# Tuning an antibody against a bS18 acetyltransferase

The target is [ribosomal protein bS18]-alanine N-acetyltransferase from an Oscillospiraceae bacterium, or possibly one domain of it: MIEFVLMEKRHLDGLVKVEEECFNSGYAKNTFEKELENKIAVYFVAEEADEVLGYAGMWNICGSADIMNVGVLKKNRCMGIAQKLLFVIEDYCRRNNVFEINLEVRKSNIPARNLYKKLGYNEIDVRKGYYDGKEDAVIMKKILTGDEK

The starting antibody Fv, numbered sequentially along each chain, is: VH: DVQLQESGPSLVKPSQTLSLTCSVTGDSITRHGWSWIRKFPGNRLEYMGYVVSEENIYYNPSLKSRISITRDTSKNQYYLDLNSVTTEDTATYYCANHSFQYWGQGTLVTVSA VL: DIVLTQSPATLSVTPGNSVSLSCRASQSVYQALHWYQQKSHESPRLLIKFASTRMSGIPSRFSGSGSGTDFTLSINSVETEDFGMYFCQQVAEFPMTFGGGTKLEIK

Computed backbone of the complex, before any changes:
Amino acid sequence: MIEFVLMEKRHLDGLVKVEEECFNSGYAKNTFEKELENKIAVYFVAEEADEVLGYAGMWNICGSADIMNVGVLKKNRCMGIAQKLLFVIEDYCRRNNVFEINLEVRKSNIPARNLYKKLGYNEIDVRKGYYDGKEDAVIMKKILTGDEK
Amino acid sequence: DVQLQESGPSLVKPSQTLSLTCSVTGDSITRHGWSWIRKFPGNRLEYMGYVVSEENIYYNPSLKSRISITRDTSKNQYYLDLNSVTTEDTATYYCANHSFQYWGQGTLVTVSA
Amino acid sequence: DIVLTQSPATLSVTPGNSVSLSCRASQSVYQALHWYQQKSHESPRLLIKFASTRMSGIPSRFSGSGSGTDFTLSINSVETEDFGMYFCQQVAEFPMTFGGGTKLEIK
Repeated sequence: MIEFVLMEKRHLDGLVKVEEECFNSGYAKNTFEKELENKIAVYFVAEEADEVLGYAGMWNICGSADIMNVGVLKKNRCMGIAQKLLFVIEDYCRRNNVFEINLEVRKSNIPARNLYKKLGYNEIDVRKGYYDGKEDAVIMKKILTGDEK
Repeated sequence: DVQLQESGPSLVKPSQTLSLTCSVTGDSITRHGWSWIRKFPGNRLEYMGYVVSEENIYYNPSLKSRISITRDTSKNQYYLDLNSVTTEDTATYYCANHSFQYWGQGTLVTVSA
Repeated sequence: DIVLTQSPATLSVTPGNSVSLSCRASQSVYQALHWYQQKSHESPRLLIKFASTRMSGIPSRFSGSGSGTDFTLSINSVETEDFGMYFCQQVAEFPMTFGGGTKLEIK
């Protein structure tokens, strides 16, 4: 059974593994340790039998959330884990007076852009050269004002 | 394109209430959070607070209970009321959206006897 | 409140040269720091959000770096339109706070 829980210190080794596989950028373990103490940060972990399958994290900037990363191990993709992580983040935001969620996604990442659109995110801007000076980011936003029907 | 414009008096007497309006065009104010910022003489900036809805409002503690930020969705406007002003409230007042991407042009308010 | 200290207070530069502006926080704000430009009689213009993310429409000669307590705004090959005030802002916790500014002026 896959569970979706707040990030804890016990998850750090698994989170480093997900980060290395998904982003090839290699977050140091102490970066996640510092995020545990960051008052604006909220991270959710998808886990099964003490194995970290994926994670999503955000920063709550005075009621405006920014998704920092969403990563799922390759072997666990296509199981709806990313969608469930985003749902858990959204549920958290609605319960904690967050009125909007923002994210950046590679322009070429059509599957992710389509997922976010299905979840109610709208494309609002393009940030040129965001990814290593080479690829543009699409900026997407979802409004959580409670006026949605 | 979202555009913001401040309006209100340029001169307010001490002990009175400073009242400003921000008129928003290009989108509905219900789709964003909205902030007030002021800049004092000497180029010091202060974040004053925000409104999203009547149930989601923040005020900088430095302004204590003197500040009120409200909105009127039918007019697409939001407002700043600052009570019991002193000469130290003389500043240029800005409205901005909560991501700080869109700003009004600013309005100078002088508090003087 | 988190205090942001900007240095230098004034920076004189000949157009075409490069400069770096410093912002130091009294405690860690991680990457939750914004940079603004403000010219005379204009509103602040958001240049860089979250330490290093350049806003749409901002020239590539502007870049931001740093995390934690020490942040830098760099301007490569300063142009005459770049002169004005520069502010940093932390958005890590309420109340959000601004630095005292750096004035960039022609030498």

The site spans the target's strand residues Trp59, Ile61, Asp66, Glu104 and Lys141, with loops carrying Asn38, Ile40, Cys62 and Phe99. All structures and binding outcomes here are computer predictions, not measurements.

## Heavy-chain H32Q

His32 in CDR-H1 grazes the target's Lys141. What happens when glutamine replaces the ring?

The mutation is expected to hurt, and the complex cannot be modelled reliably. So faint an original contact does little to explain this. His32 stays.

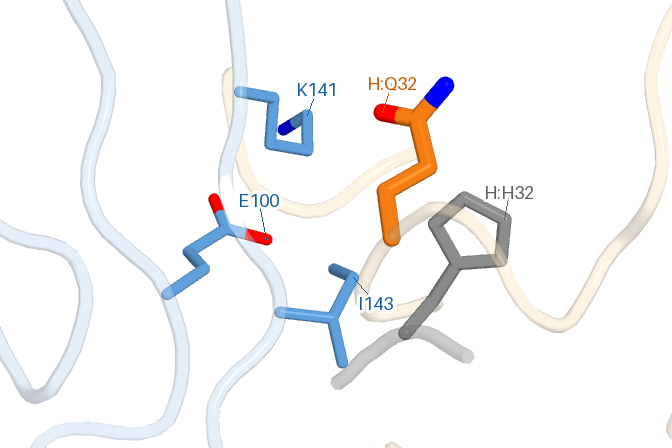
Heavy-chain H32Q near target Glu100, Lys141 and Ile143, with the old side chain gray, the new one orange and target residues blue. Here and below, any dashes link polar atoms that lie close in one sampled model; the text counts only contacts that most of the models share.

## Light-chain M96K

Met96 in CDR-L3 rests against the target's Cys62. How does lysine, similarly long but charged, compare?

Computed binding drops sharply, and no dependable pose emerges. Burying a charge at this nonpolar contact is probably costly, so Met96 remains.

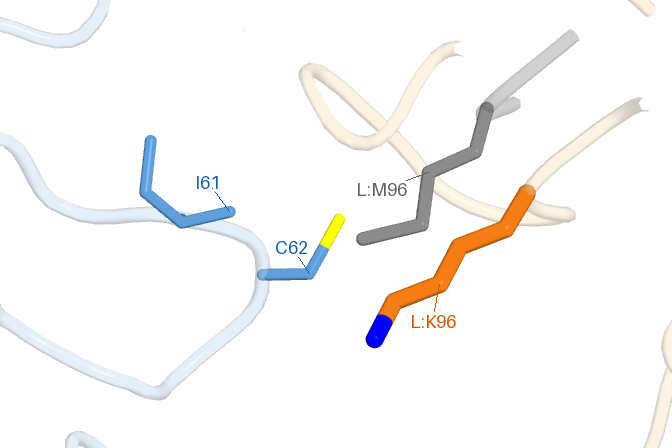
Light-chain M96K beside target Ile61 and Cys62.

## Light-chain M96I

What if that Met96, next to the target's Cys62, becomes isoleucine?

The modelled interaction gets weaker, although Ile96 still touches Cys62. Being nonpolar seems insufficient: methionine's flexible, unbranched chain may fit better, and it is retained.

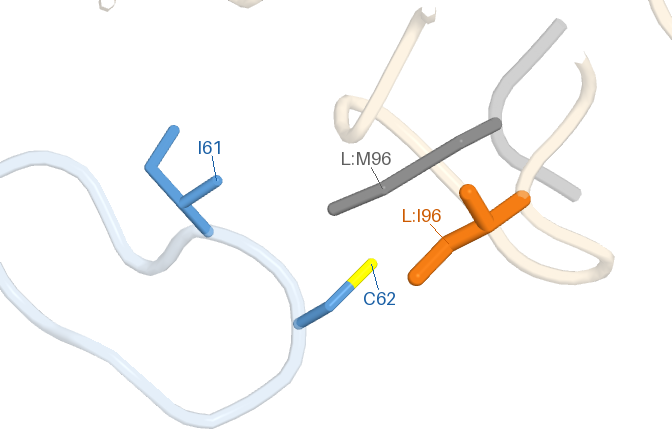
Light-chain M96I beside target Ile61 and Cys62.

## Light-chain A32L

Ala32 in CDR-L1 just brushes the target's Ile40. What does a larger nonpolar residue do here?

Leucine is predicted to weaken binding greatly, leaving the antibody's placement uncertain. There may be too little room, and alanine stays.

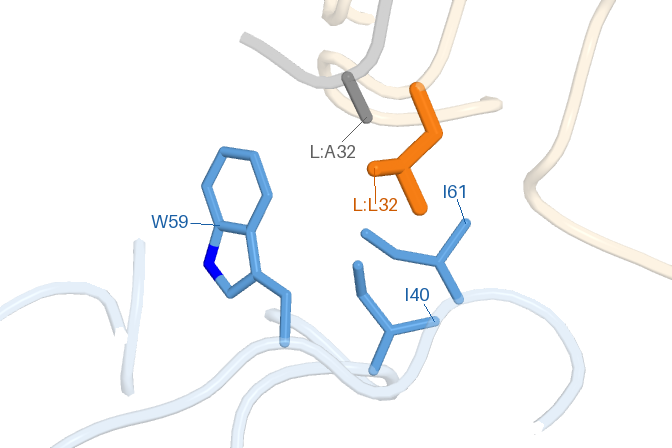
Light-chain A32L near target Ile40, Trp59 and Ile61.

## Light-chain A32R

Arginine is long, flexible and positive. How does it fare in place of Ala32, by the target's Ile40?

It is expected to reduce affinity severely, with no trustworthy pose. Both bulk and charge could be unwelcome, and the mutation is dropped.

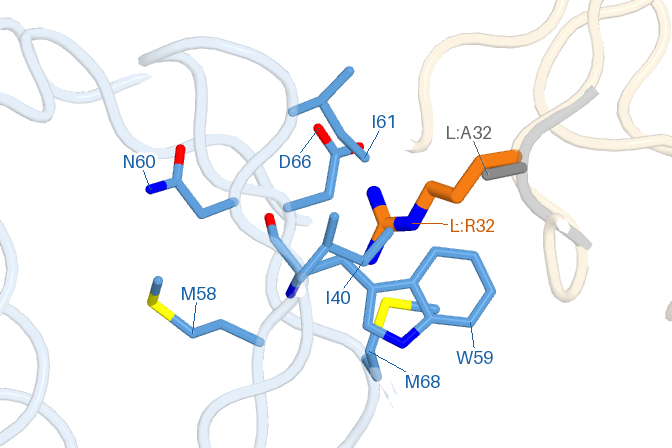
Light-chain A32R, laid onto the earlier design's pose, near target Ile40, Trp59, Ile61 and Asp66.

## Light-chain A32W

And how does tryptophan's flat ring compare with Ala32's light touch on the target's Ile40?

Computed binding falls steeply, and the pose is unresolved. Leucine, arginine and tryptophan differ chemically but all outsize alanine, which points to crowding. Ala32 is kept.

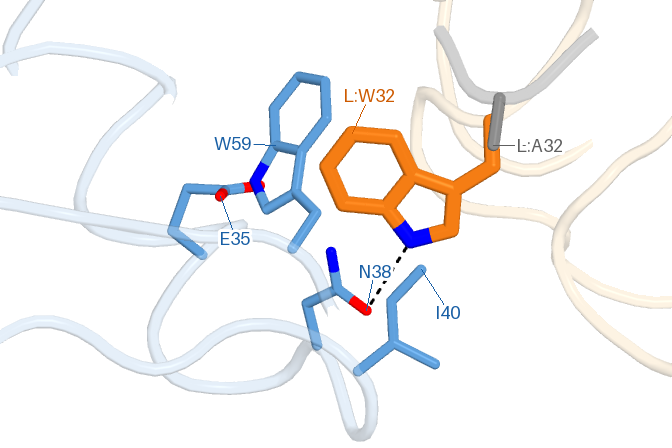
Light-chain A32W near target Glu35, Asn38, Ile40 and Trp59.

## Light-chain F50Y

Phe50 in CDR-L2 lies against the target's Ile61 and Asp66. What does adding a hydroxyl change?

Predicted binding is about the same. Tyr50 keeps the Ile61 contact and hydrogen-bonds to Asp66, a gain perhaps offset by the cost of displacing water. Phe50 stays.

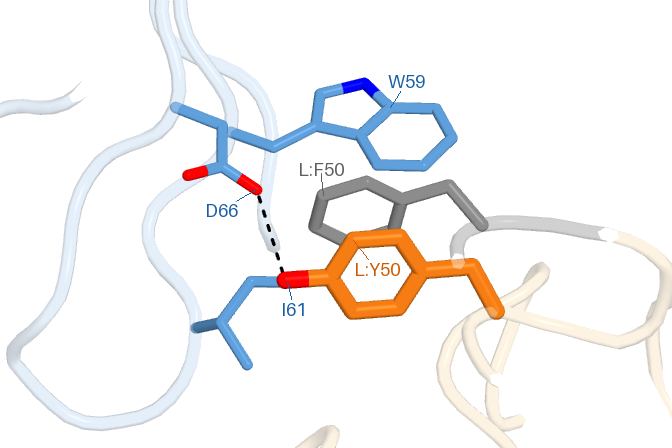
Light-chain F50Y beside target Trp59, Ile61 and Asp66.

## Light-chain Y30D

Tyr30 in CDR-L1 leans on the target's Asn38. How does a short, acidic side chain perform?

The modelled interaction gets weaker, and no clear arrangement is found. Aspartate loses the ring's broad surface and may be repelled by the target's Glu35 and Glu37. Tyr30 remains.

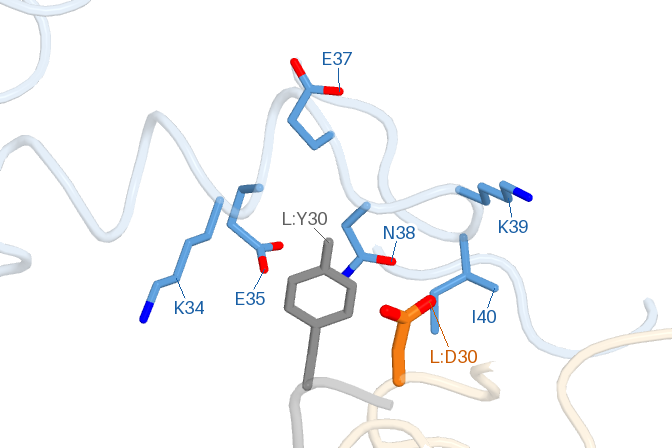
Light-chain Y30D near target Glu35, Glu37, Asn38, Lys39 and Ile40.

## Light-chain V91F

Val91 in CDR-L3 sits against the target's Ile61. What follows from enlarging it to phenylalanine?

This is expected to hurt badly, and the complex has no convincing pose. The ring probably overfills a space that suits valine, so Val91 stays.

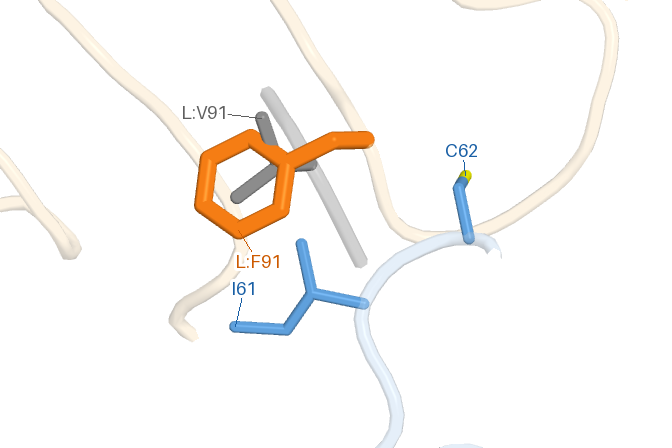
Light-chain V91F beside target Ile61 and Cys62.

## Light-chain F94N

Phe94 in CDR-L3 contacts the target's Cys62. What is the effect of a smaller, polar asparagine?

The mutation is predicted to strengthen binding, making this the best design so far. Asn94 still meets Cys62, so the contacts leave the gain unexplained, though less bulk may help the loop settle. Later designs carry F94N.

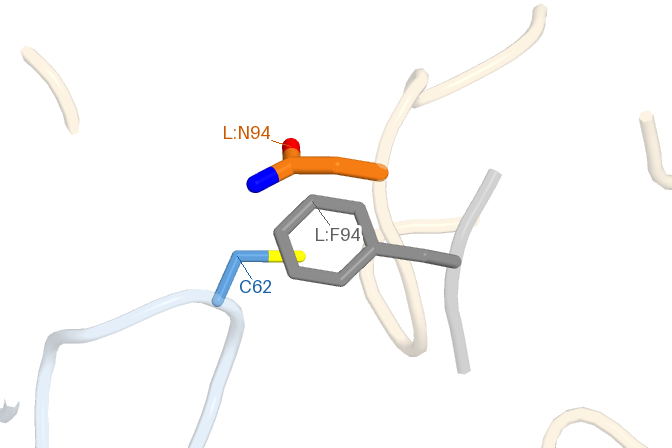
Light-chain F94N beside target Cys62.

## Heavy-chain S53R

Ser53 in CDR-H2 hardly reaches the target's Thr145. Does arginine's length matter?

Computed binding holds level with the best design so far. Arg53 hydrogen-bonds to Thr145's backbone and lies along Thr145 and Gly146, but contacts this near the target's chain end may be too mobile to count. Ser53 is retained.

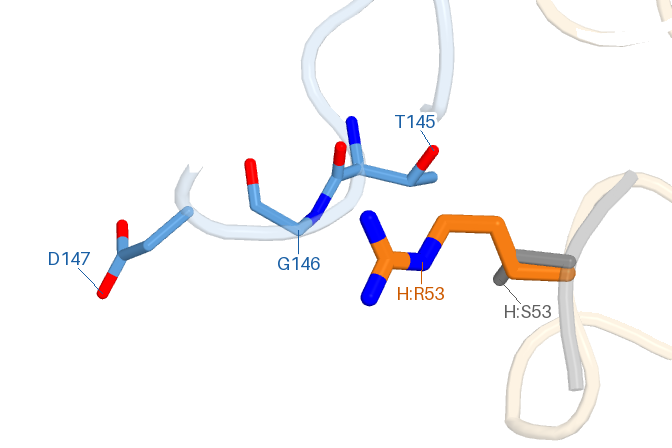
Heavy-chain S53R near target Thr145, Gly146 and Asp147.

## Light-chain R54G

Arg54 in CDR-L2 has no lasting contact with the target. What happens without its side chain?

Expected affinity is essentially unchanged. Gly54 makes no steady contact either, which fits a position outside the interface. Elsewhere, heavy-chain Arg71 gains a salt bridge to the target's Asp147, without evident benefit. Arg54 stays.

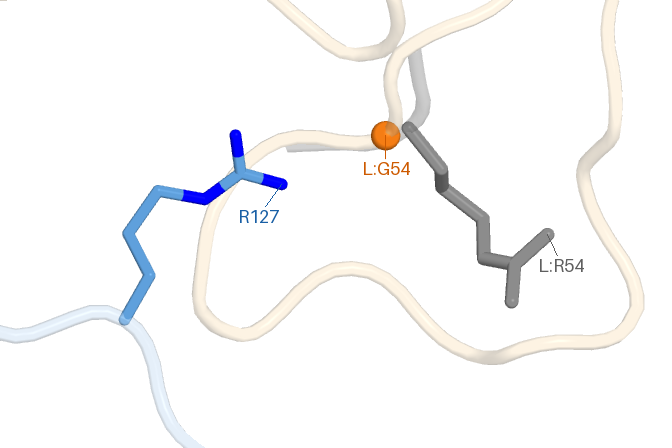
Light-chain R54G with target Arg127.

## Heavy-chain Q101L

Gln101 in CDR-H3 skims the target's Asp125. How does nonpolar leucine compare?

The modelled interaction stays much as it was, and Leu101 remains a marginal contact. Heavy-chain Thr30 and Arg71 now meet the target's Asp147, and light-chain Ser56 meets its Arg127, but these peripheral additions seem to contribute little. Gln101 is kept.

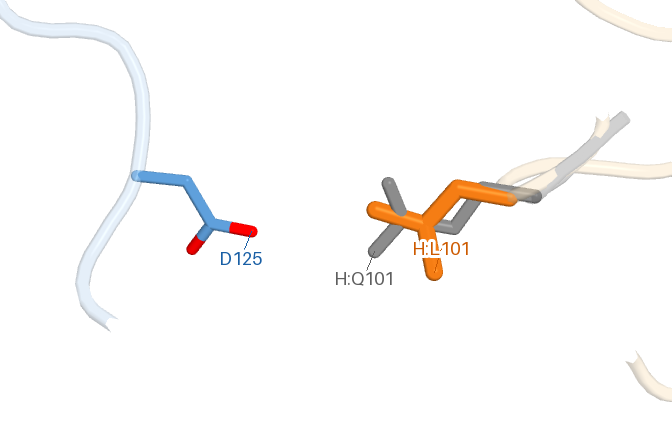
Heavy-chain Q101L near target Asp125.

## Heavy-chain S99K

Ser99 in CDR-H3 makes no consistent contact with the target. What does lysine do from here?

Computed binding goes up. Lys99 forms a salt bridge with the target's Asp66, probably because it supplies both the reach and the positive charge that serine lacks. S99K joins light-chain F94N in the best design so far.

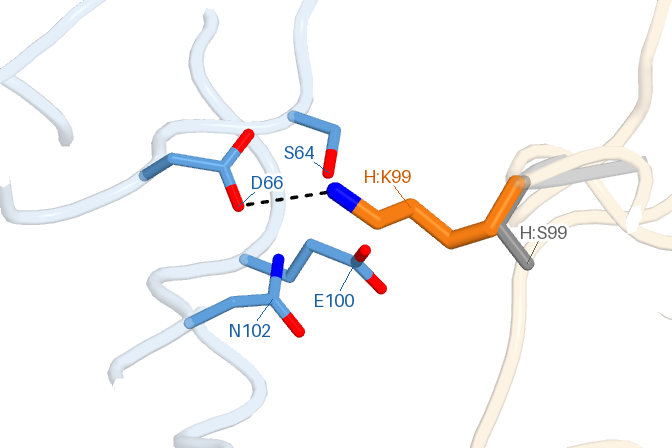
Heavy-chain S99K near target Ser64, Asp66, Glu100 and Asn102.

## Heavy-chain H32Q in the current design

In the best design so far, His32 hydrogen-bonds to the target's Lys141. How does glutamine fare in this setting?

It is expected to reduce affinity. Gln32 only grazes the target's Glu100 and Lys141, and heavy-chain Arg31 loses its backbone hydrogen bond to Lys141. Histidine's ring may help position the loop, consistent with the earlier result, and it stays.

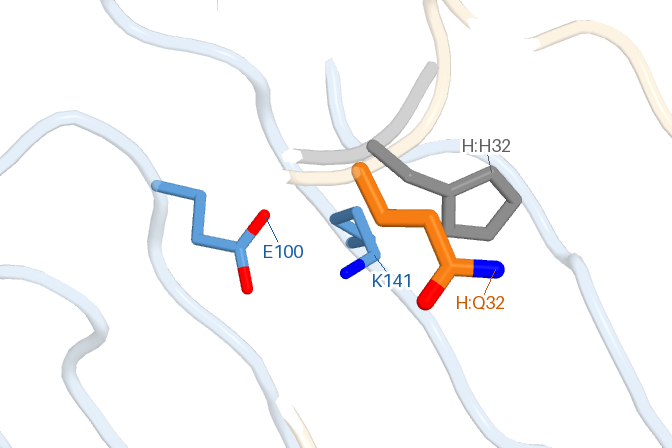
Heavy-chain H32Q near target Glu100 and Lys141.

## Heavy-chain G33A

Gly33 in CDR-H1 is barely in contact with the target's Glu100. What difference does a methyl group make?

Predicted binding scarcely moves. Ala33 nestles against the target's Phe99, an addition perhaps too small to matter. Gly33 remains.

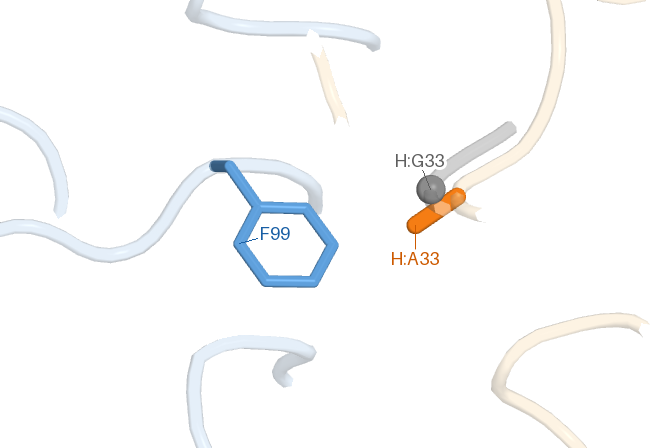
Heavy-chain G33A beside target Phe99.

## Light-chain Q31E

Gln31 in CDR-L1 hydrogen-bonds to the target's Asn38 and rests on its Trp59. What happens when the amide becomes an acid?

The modelled interaction is about as strong as before. Glu31 loses the hydrogen bond but keeps the Trp59 contact, while heavy-chain Ser53 settles against the target's Thr145. Shape may matter more here than the bond. Gln31 stays.

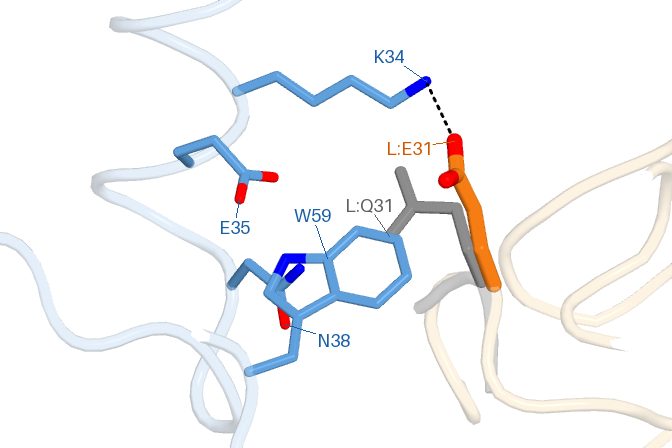
Light-chain Q31E near target Lys34, Glu35, Asn38 and Trp59.

## The resulting design

The best design overall combines light-chain F94N and heavy-chain S99K. It is predicted to bind far more strongly than the start, with moderate confidence in the modelled interface.

Its sequence is: VH: DVQLQESGPSLVKPSQTLSLTCSVTGDSITRHGWSWIRKFPGNRLEYMGYVVSEENIYYNPSLKSRISITRDTSKNQYYLDLNSVTTEDTATYYCANHKFQYWGQGTLVTVSA VL: DIVLTQSPATLSVTPGNSVSLSCRASQSVYQALHWYQQKSHESPRLLIKFASTRMSGIPSRFSGSGSGTDFTLSINSVETEDFGMYFCQQVAENPMTFGGGTKLEIK

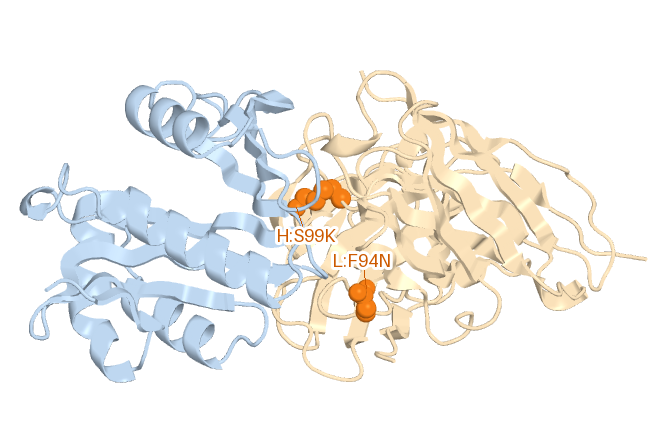
The whole final complex, with the target pale blue, the binder pale orange and side chains that differ from the start as orange spheres.

## What this target wants

The predictions favor close-fitting, uncharged side chains around the target's Trp59, Ile61 and Cys62. On the light chain, that means an aromatic ring at 50, compact valine at 91, asparagine over phenylalanine at 94, and flexible methionine at 96. Light-chain Tyr30 covers the target's Asn38 to Ile40, with small Ala32 nearby.

On the heavy chain, they favor lysine at 99 to pair with the target's Asp66, and histidine at 32 to bond with its Lys141. Heavy-chain Tyr50, Val52, Asn56 and His98 gather around the target's Phe99, with His98 also bonding to the Cys62 backbone. Light-chain Lys49 pairs with the target's Glu104, though it lies close to the like-charged Arg127. These last contacts were not tested by mutation.

The computed results argue against bulk at light-chain 32 or 91, lysine or isoleucine at 96, and aspartate at 30. Extra contacts at the rim, around the target's Thr145 to Asp147, bring no clear predicted gain.